# Designing a minibinder against a TusA family sulfurtransferase

The target is a sulfurtransferase TusA family protein from Natrialbaceae.

Target sequence: MTDARNPDVTIDSRDASCPGPLIDLIGKVKGLDAGTVVELQPTERNSTTDVPEWLEEAGYDLVDIEERNEYWSIYLEVN

Starting binder sequence: SRRRRRRRVRILRFLRRLIRDFRDFVRRHGGDEARDMLDAVIDTLRDFKDIAGDDPELRRAIDDAIEEMYSIVYQ

In silico complex, binder last:
Amino acid sequence: MTDARNPDVTIDSRDASCPGPLIDLIGKVKGLDAGTVVELQPTERNSTTDVPEWLEEAGYDLVDIEERNEYWSIYLEVN
Amino acid sequence: SRRRRRRRVRILRFLRRLIRDFRDFVRRHGGDEARDMLDAVIDTLRDFKDIAGDDPELRRAIDDAIEEMYSIVYQ
Repeated sequence: MTDARNPDVTIDSRDASCPGPLIDLIGKVKGLDAGTVVELQPTERNSTTDVPEWLEEAGYDLVDIEERNEYWSIYLEVN
Repeated sequence: SRRRRRRRVRILRFLRRLIRDFRDFVRRHGGDEARDMLDAVIDTLRDFKDIAGDDPELRRAIDDAIEEMYSIVYQ
């Protein structure tokens, strides 16, 4: 399945000013149009479980998860 | 049912994660930044109530989380 690794929005949850990946993600997707692809960049492995579960409950589409050197890229699509 | 119990477990875990992350944020930032973030988090938790639907146990857990968020900012 082709994924959308060309995101429209990147949320850098590695930044010290970030309130955490879930809060940041939830707050930012509310203003995004359907079809927008978002990349979230958490550094905690638990996010690779917690975020997809939230996406399922909230009705968003998980596109892909890629492990990077010191973080993960979680891609989701607003529908 | 098993599906409803699983959903409840997931949502309760989300709430605990949000509270942990919010507490850590408030420790790093004070004053106006903490109050602004509180407003955003409360809006987020109200959205969770829409996801919870008419499950009274989940709705109460969300209300409790809202109170906890206020407590973190205001003592």

All structures and binding outcomes here are model predictions, and none has been measured.

## Helix 1 and the loop that follows it

The first mutant is F14H. Phe14, in the binder's first helix, rests against the target's Glu53, Trp54 and Glu57. The mutation is predicted to impair binding and is set aside. His14 reaches Asp50 and hydrogen-bonds to Glu53 but loses Glu57, while the binder's Arg17 leaves the target's Leu22. A smaller, polar ring probably covers this surface less well, even with a hydrogen bond.

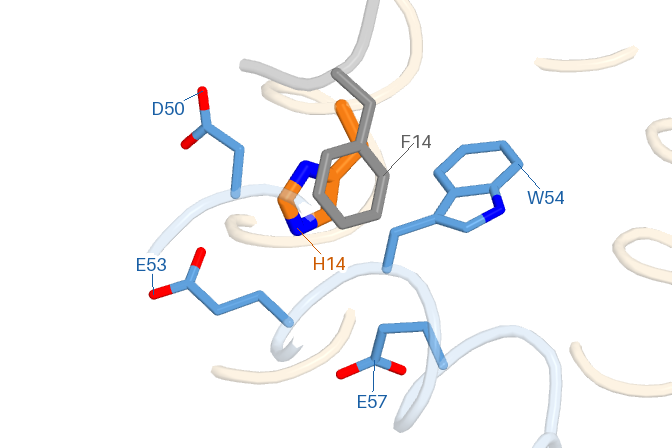
F14H beside target Asp50, Glu53, Trp54 and Glu57, with the old side chain in gray, the new one in orange and target residues in blue. Here and below, any dashes link polar atoms that lie close in one sampled model; some don't hold up in repeat predictions, and the text doesn't count them.

F22M/R28E changes two helix 1 residues: Phe22 grazes the target's Pro19 and Ile23, and Arg28 hydrogen-bonds to the backbone of its Ala16 and Cys18. Modelled binding is impaired, so the starting design stays. The binder settles differently, Glu28 finds no lasting partner, Met22 only brushes Pro19, and binder Arg7 loses its salt bridge to Glu57. Added negative charge may suit this acidic target poorly, but the two mutations cannot be separated.

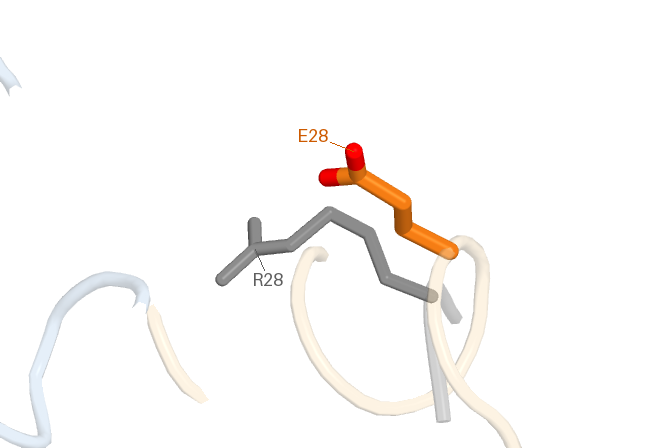
R28E, with the old binder laid onto the new pose and no target residue near enough to draw.

R28Q alone replaces the same backbone-binding arginine with a neutral amide. Predicted binding is essentially unchanged, and the mutation is not kept. Gln28 only skims the target's Ala16, while binder Phe25 picks up Cys18. The arginine's hydrogen bonds appear dispensable.

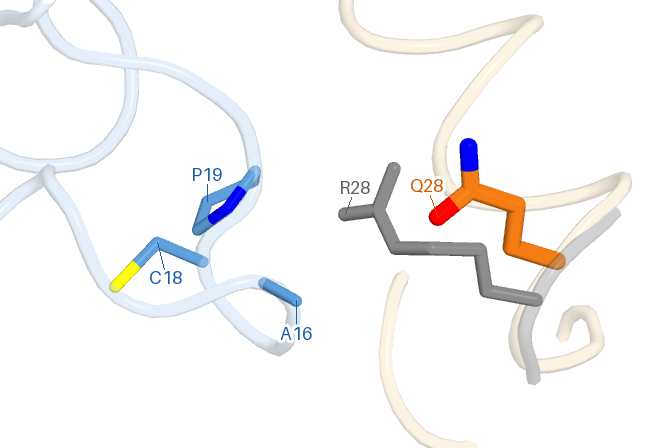
R28Q beside target Ala16, Cys18 and Pro19.

F14Q removes the ring that lies against the target's Glu53, Trp54 and Glu57. This is predicted to impair binding, and Phe14 stays. Gln14 retains Glu53 and Trp54 but loses Glu57, and the binder's Arg20 gives up its salt bridge to Glu44. As with histidine, a polar side chain seems a poor substitute for a broad nonpolar face.

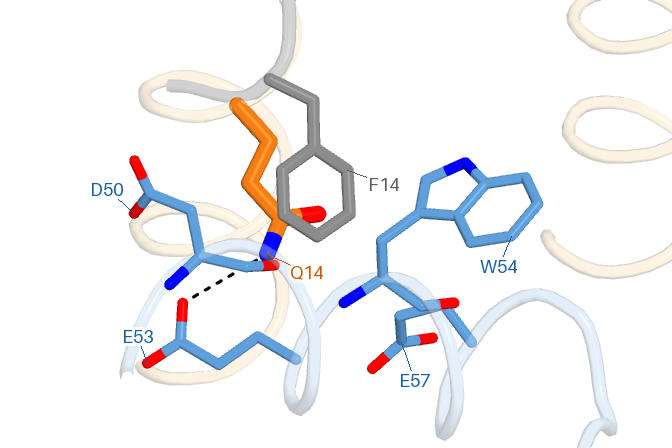
F14Q beside target Asp50, Glu53, Trp54 and Glu57.

H29N falls in the binder's loop, where His29 lightly touches the target's Ala16 and Ser17. It is predicted to improve binding and becomes the best design so far. Asn29 hydrogen-bonds to the Ala16 backbone, and binder Phe25 gains contact with Ser17 and Cys18. The compact amide may help this end of the binder nestle against the target's loop.

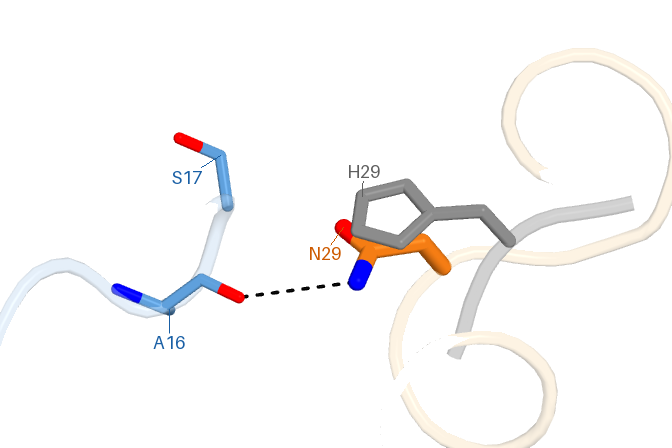
H29N beside target Ala16 and Ser17.

## The patch around Glu53 and Glu57

R10M/R13A/F14N/D43N is made on the H29N design. Binder Arg10 forms salt bridges with the target's Glu53, Glu56 and Glu57, Arg13 pairs with Glu53, and Phe14 lies against Glu53 and Trp54. Asp43, in helix 2, grazes the target's Lys30. Predicted binding is severely impaired, and the mutant is dropped. The model cannot place it reliably, so there are no new contacts to read. Losing the charge pairs and the ring together is a plausible cause, though no single mutation can be blamed.

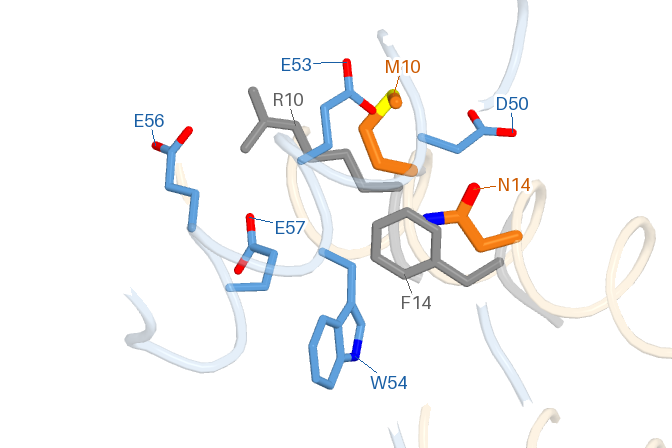
F14N and R10M, laid onto the earlier design's pose, beside target Asp50, Glu53, Trp54, Glu56 and Glu57.

I51R changes a helix 2 residue that rests against the target's Ala58. Predicted binding stays about level, so Ile51 remains. Arg51 hydrogen-bonds to the Glu57 backbone, but binder Asn29 loses its bond to Ala16. The gain and the loss may roughly cancel.

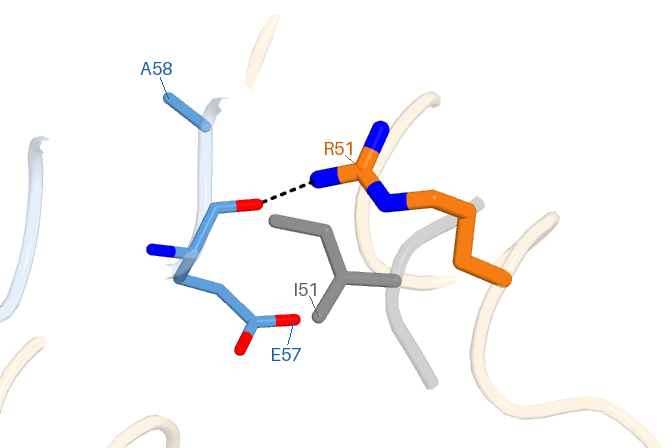
I51R beside target Glu57 and Ala58, with the old binder laid onto the new pose.

I51F puts an aromatic ring in place of the same Ala58 contact. The model predicts impaired binding, and the mutation is discarded. Phe51 makes no persistent contact with the target, and binder Phe48 loses Ile26. The rigid ring seems unable to engage this edge as isoleucine or a flexible arginine can.

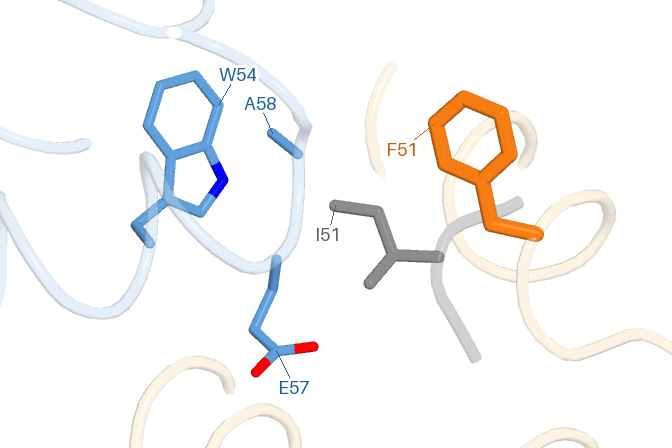
I51F beside target Trp54, Glu57 and Ala58.

D21G/I51R alters Asp21, which sits in helix 1 against the target's Gly20, along with Ile51 at Ala58. Binding is predicted to be greatly impaired, leaving H29N as the best design so far. Arg51 again bonds to the Glu57 backbone, but Gly21 only skims Pro19 and Ile23. The binder moves, and its Arg13 loses the salt bridge to Glu53. Since I51R alone is neutral, the glycine or the combination is implicated, perhaps by loosening helix 1 in this particular arrangement.

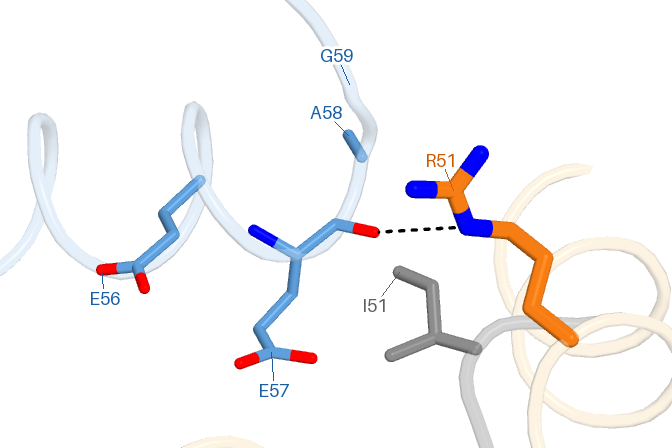
I51R beside target Glu56, Glu57, Ala58 and Gly59, with the old binder laid onto the new pose.

## Helix 2 and the surface from Ile23 to Tyr60

V41L/D47R/F48I/I51R changes the contact face of helix 2. Val41 touches the target's Ile23, Asp47 pairs with Lys30, Phe48 lies against Ile26 and Trp54, and Ile51 meets Ala58. Together the mutations are predicted to improve binding, and all are carried forward with H29N.

The binder adopts a new position. Leu41 spans Ile23 and Ile26, and Ile48 meets Ala58. Arg47 lies along Ala58 and Tyr60 and hydrogen-bonds to Asn79 and the backbone of Ala58 and Gly59. Arg51 bonds to the Glu57 backbone and touches Ala58 and Gly59. Helix 1 gives up its salt bridges to the target's Glu44. Arginine suits the exposed carbonyls where a target helix ends, which may explain some of the gain, but the credit belongs to the set.

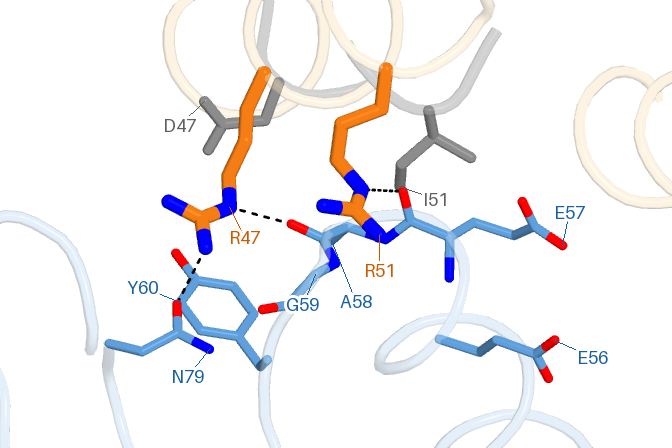
D47R and I51R beside target Glu56, Glu57, Ala58, Gly59, Tyr60 and Asn79, with the old binder laid onto the new pose.

D21G/A34Q is made on this new design, where Asp21 touches the target's Ile23 and Ala34, in helix 2, has no regular partner. Predicted binding hardly moves, and neither mutation is kept. Gly21 brushes Pro19 and Ile23, and Gln34 stays clear of the target. The cost of glycine seems to depend on its setting, and the remodelled helix 2 may make it easier to bear.

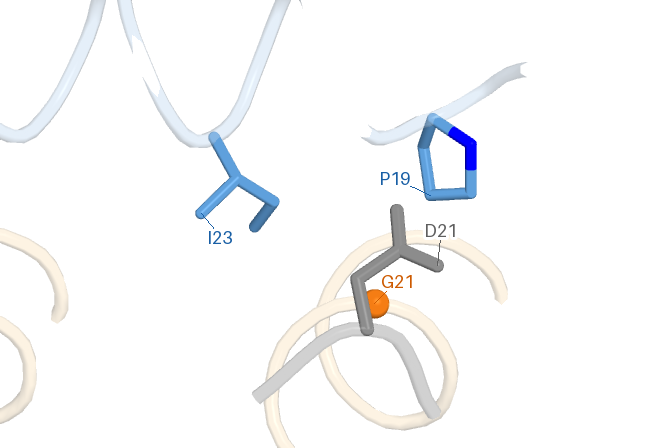
D21G beside target Pro19 and Ile23.

R47Q replaces the binder arginine that engages the target's Ala58, Gly59, Tyr60 and Asn79. It is predicted to impair binding sharply, so Arg47 stays. Gln47 loses the hydrogen bonds and only grazes Ala58 and Tyr60, while binder Arg10 loses its salt bridge to Glu56. This single mutation shows how much the design relies on Arg47, probably for its reach and its charged, hydrogen-bond-donating tip.

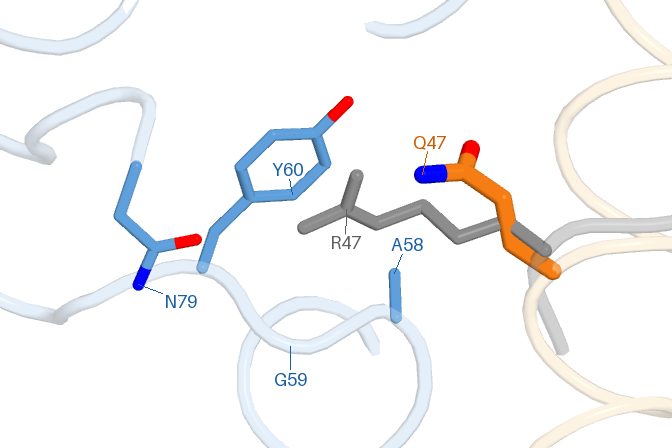
R47Q beside target Ala58, Gly59, Tyr60 and Asn79.

## The face toward Pro19, Leu22 and Trp54

R20K/R28Q changes two helix 1 arginines. Arg20 now has no stable target contact, and Arg28 hydrogen-bonds to the target's Ser17 backbone. The pair is predicted to improve binding and joins the best design so far. Lys20 stays unengaged, and Gln28 only skims Ser17 and Pro19, so their own contacts do not explain the gain. Nearby, binder Leu18, Asp21 and Phe22 pick up Leu22, Pro19 and Ile23 respectively, suggesting a snugger helix 1. R28Q was neutral in the starting design, and neither mutation is isolated here.

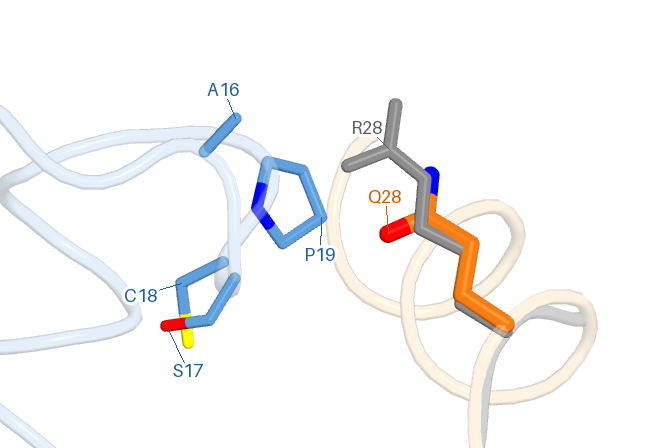
R28Q beside target Ala16, Ser17, Cys18 and Pro19.

L18I/R27A changes Leu18, which lies against the target's Leu22, Ile23 and Ile26, and Arg27, which makes no sustained contact. Modelled binding is about the same, and the mutant is not adopted. Ile18 keeps Ile23 and Ile26 but loses Leu22, while Ala27 remains off the interface. Binder Phe14 gains Ile26, perhaps compensating for the reshaped side chain.

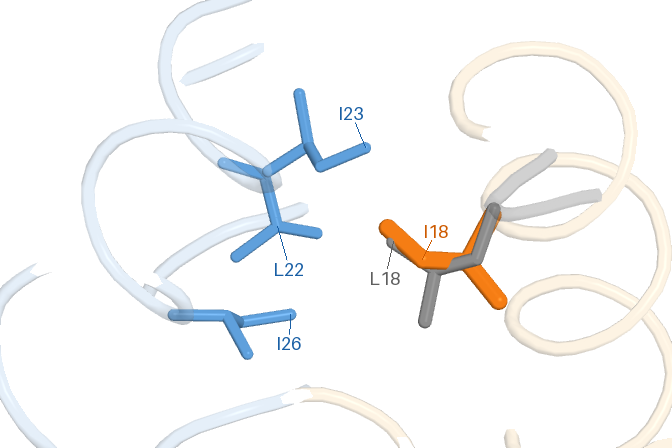
L18I, from L18I/R27A, beside target Leu22, Ile23 and Ile26.

L18I/T44S combines that Leu18 mutation with a change to Thr44, a helix 2 residue touching the target's Ile26 and Trp54. Predicted binding again holds steady, and neither mutation is retained. Ile18 behaves as before, while Ser44 loses Ile26 but stays against Trp54 and hydrogen-bonds to it. Both positions seem to tolerate a close chemical relative.

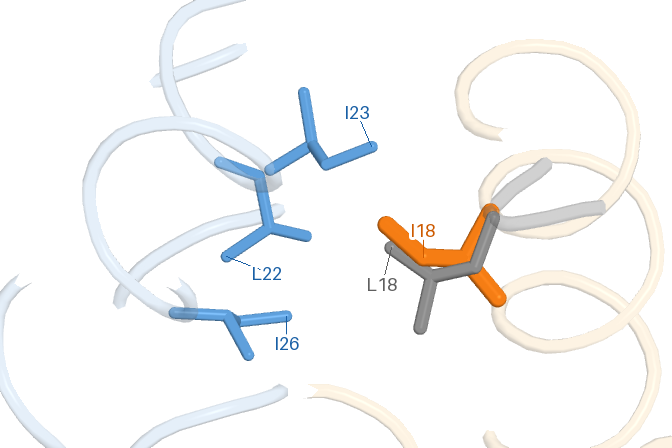
L18I, from L18I/T44S, beside target Leu22, Ile23 and Ile26.

R10Q/F14L/F25Y/R51E spans both helices. Arg10 pairs with the target's Glu56 and Glu57, Phe14 covers Leu22, Glu53 and Trp54, Phe25 rests against Cys18 and Pro19, and Arg51 bonds to the Glu57 backbone. Predicted binding is heavily impaired, and the mutant is dropped. Gln10 only brushes Glu53, Leu14 meets Asp50 and Glu53 but not Trp54, Tyr25 trades Cys18 for Ile23, and Glu51 disengages. Lost charge complementarity and a lost ring probably contribute, in unknown shares.

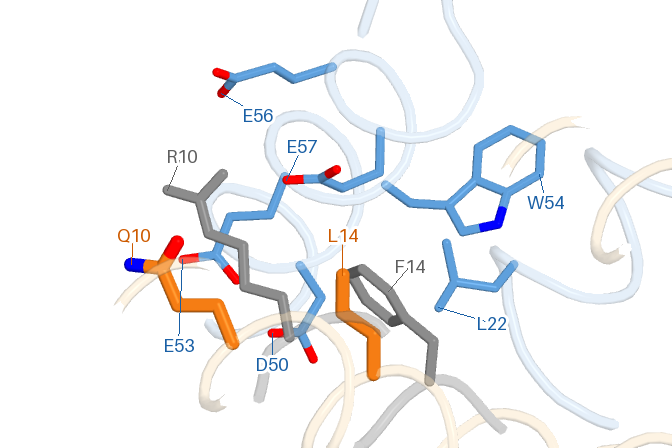
F14L and R10Q beside target Leu22, Asp50, Glu53, Trp54, Glu56 and Glu57.

F14V/D21G shrinks Phe14, against the target's Leu22, Glu53 and Trp54, and Asp21, against Pro19 and Ile23. This is predicted to impair binding and is not kept. Val14 reaches only Glu53, Gly21 makes glancing contacts, and binder Leu18 and Phe22 both lose Ile23. Valine is nonpolar but probably too short to replace the ring, although the glycine may also contribute.

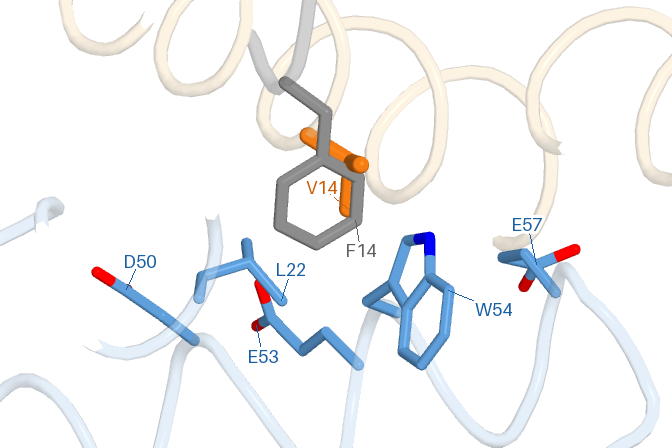
F14V beside target Leu22, Asp50, Glu53, Trp54 and Glu57.

## The whole interface

The best design overall carries R20K/R28Q/H29N/V41L/D47R/F48I/I51R. It is predicted to bind far better than the starting design, and its interface is modelled with confidence.

Final binder sequence: SRRRRRRRVRILRFLRRLIKDFRDFVRQNGGDEARDMLDALIDTLRRIKDRAGDDPELRRAIDDAIEEMYSIVYQ

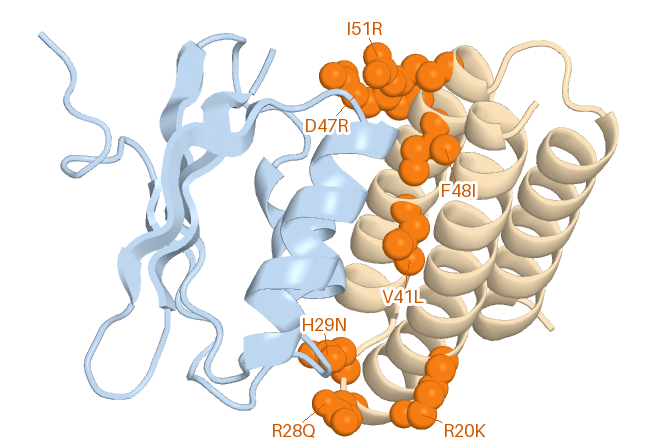
The final complex, with the target in pale blue, the binder in pale orange and side chains that differ from the start as orange spheres.

## What this target wants from a binder

The predictions favor a nonpolar center bordered by arginines. The clearest preferences are phenylalanine at binder position 14, against the target's Leu22, Glu53 and Trp54, and arginine at 47, reaching Ala58, Gly59, Tyr60 and Asn79. Both lose predicted binding when replaced alone.

Binder Arg10 and Arg13 complement the target's Glu53, Glu56 and Glu57, though they were changed only in combinations. Arg51 adds a backbone hydrogen bond and belongs to the favored helix 2 set with Leu41, Arg47 and Ile48. Nonpolar side chains at binder positions 18, 22, 25, 37 and 41 cover the target's Pro19, Leu22, Ile23 and Ile26. Position 18 appears to accept leucine or isoleucine, and 44 threonine or serine. In the loop, asparagine is favored over histidine at 29, while position 28 does not need arginine.

The predictions argue against polar or smaller residues at 14, glutamine at 47 and phenylalanine at 51. Glycine at 21 is risky depending on its setting, and glutamate at 28 or 51 and the removal of Arg10 appear only in mutants with impaired predicted binding.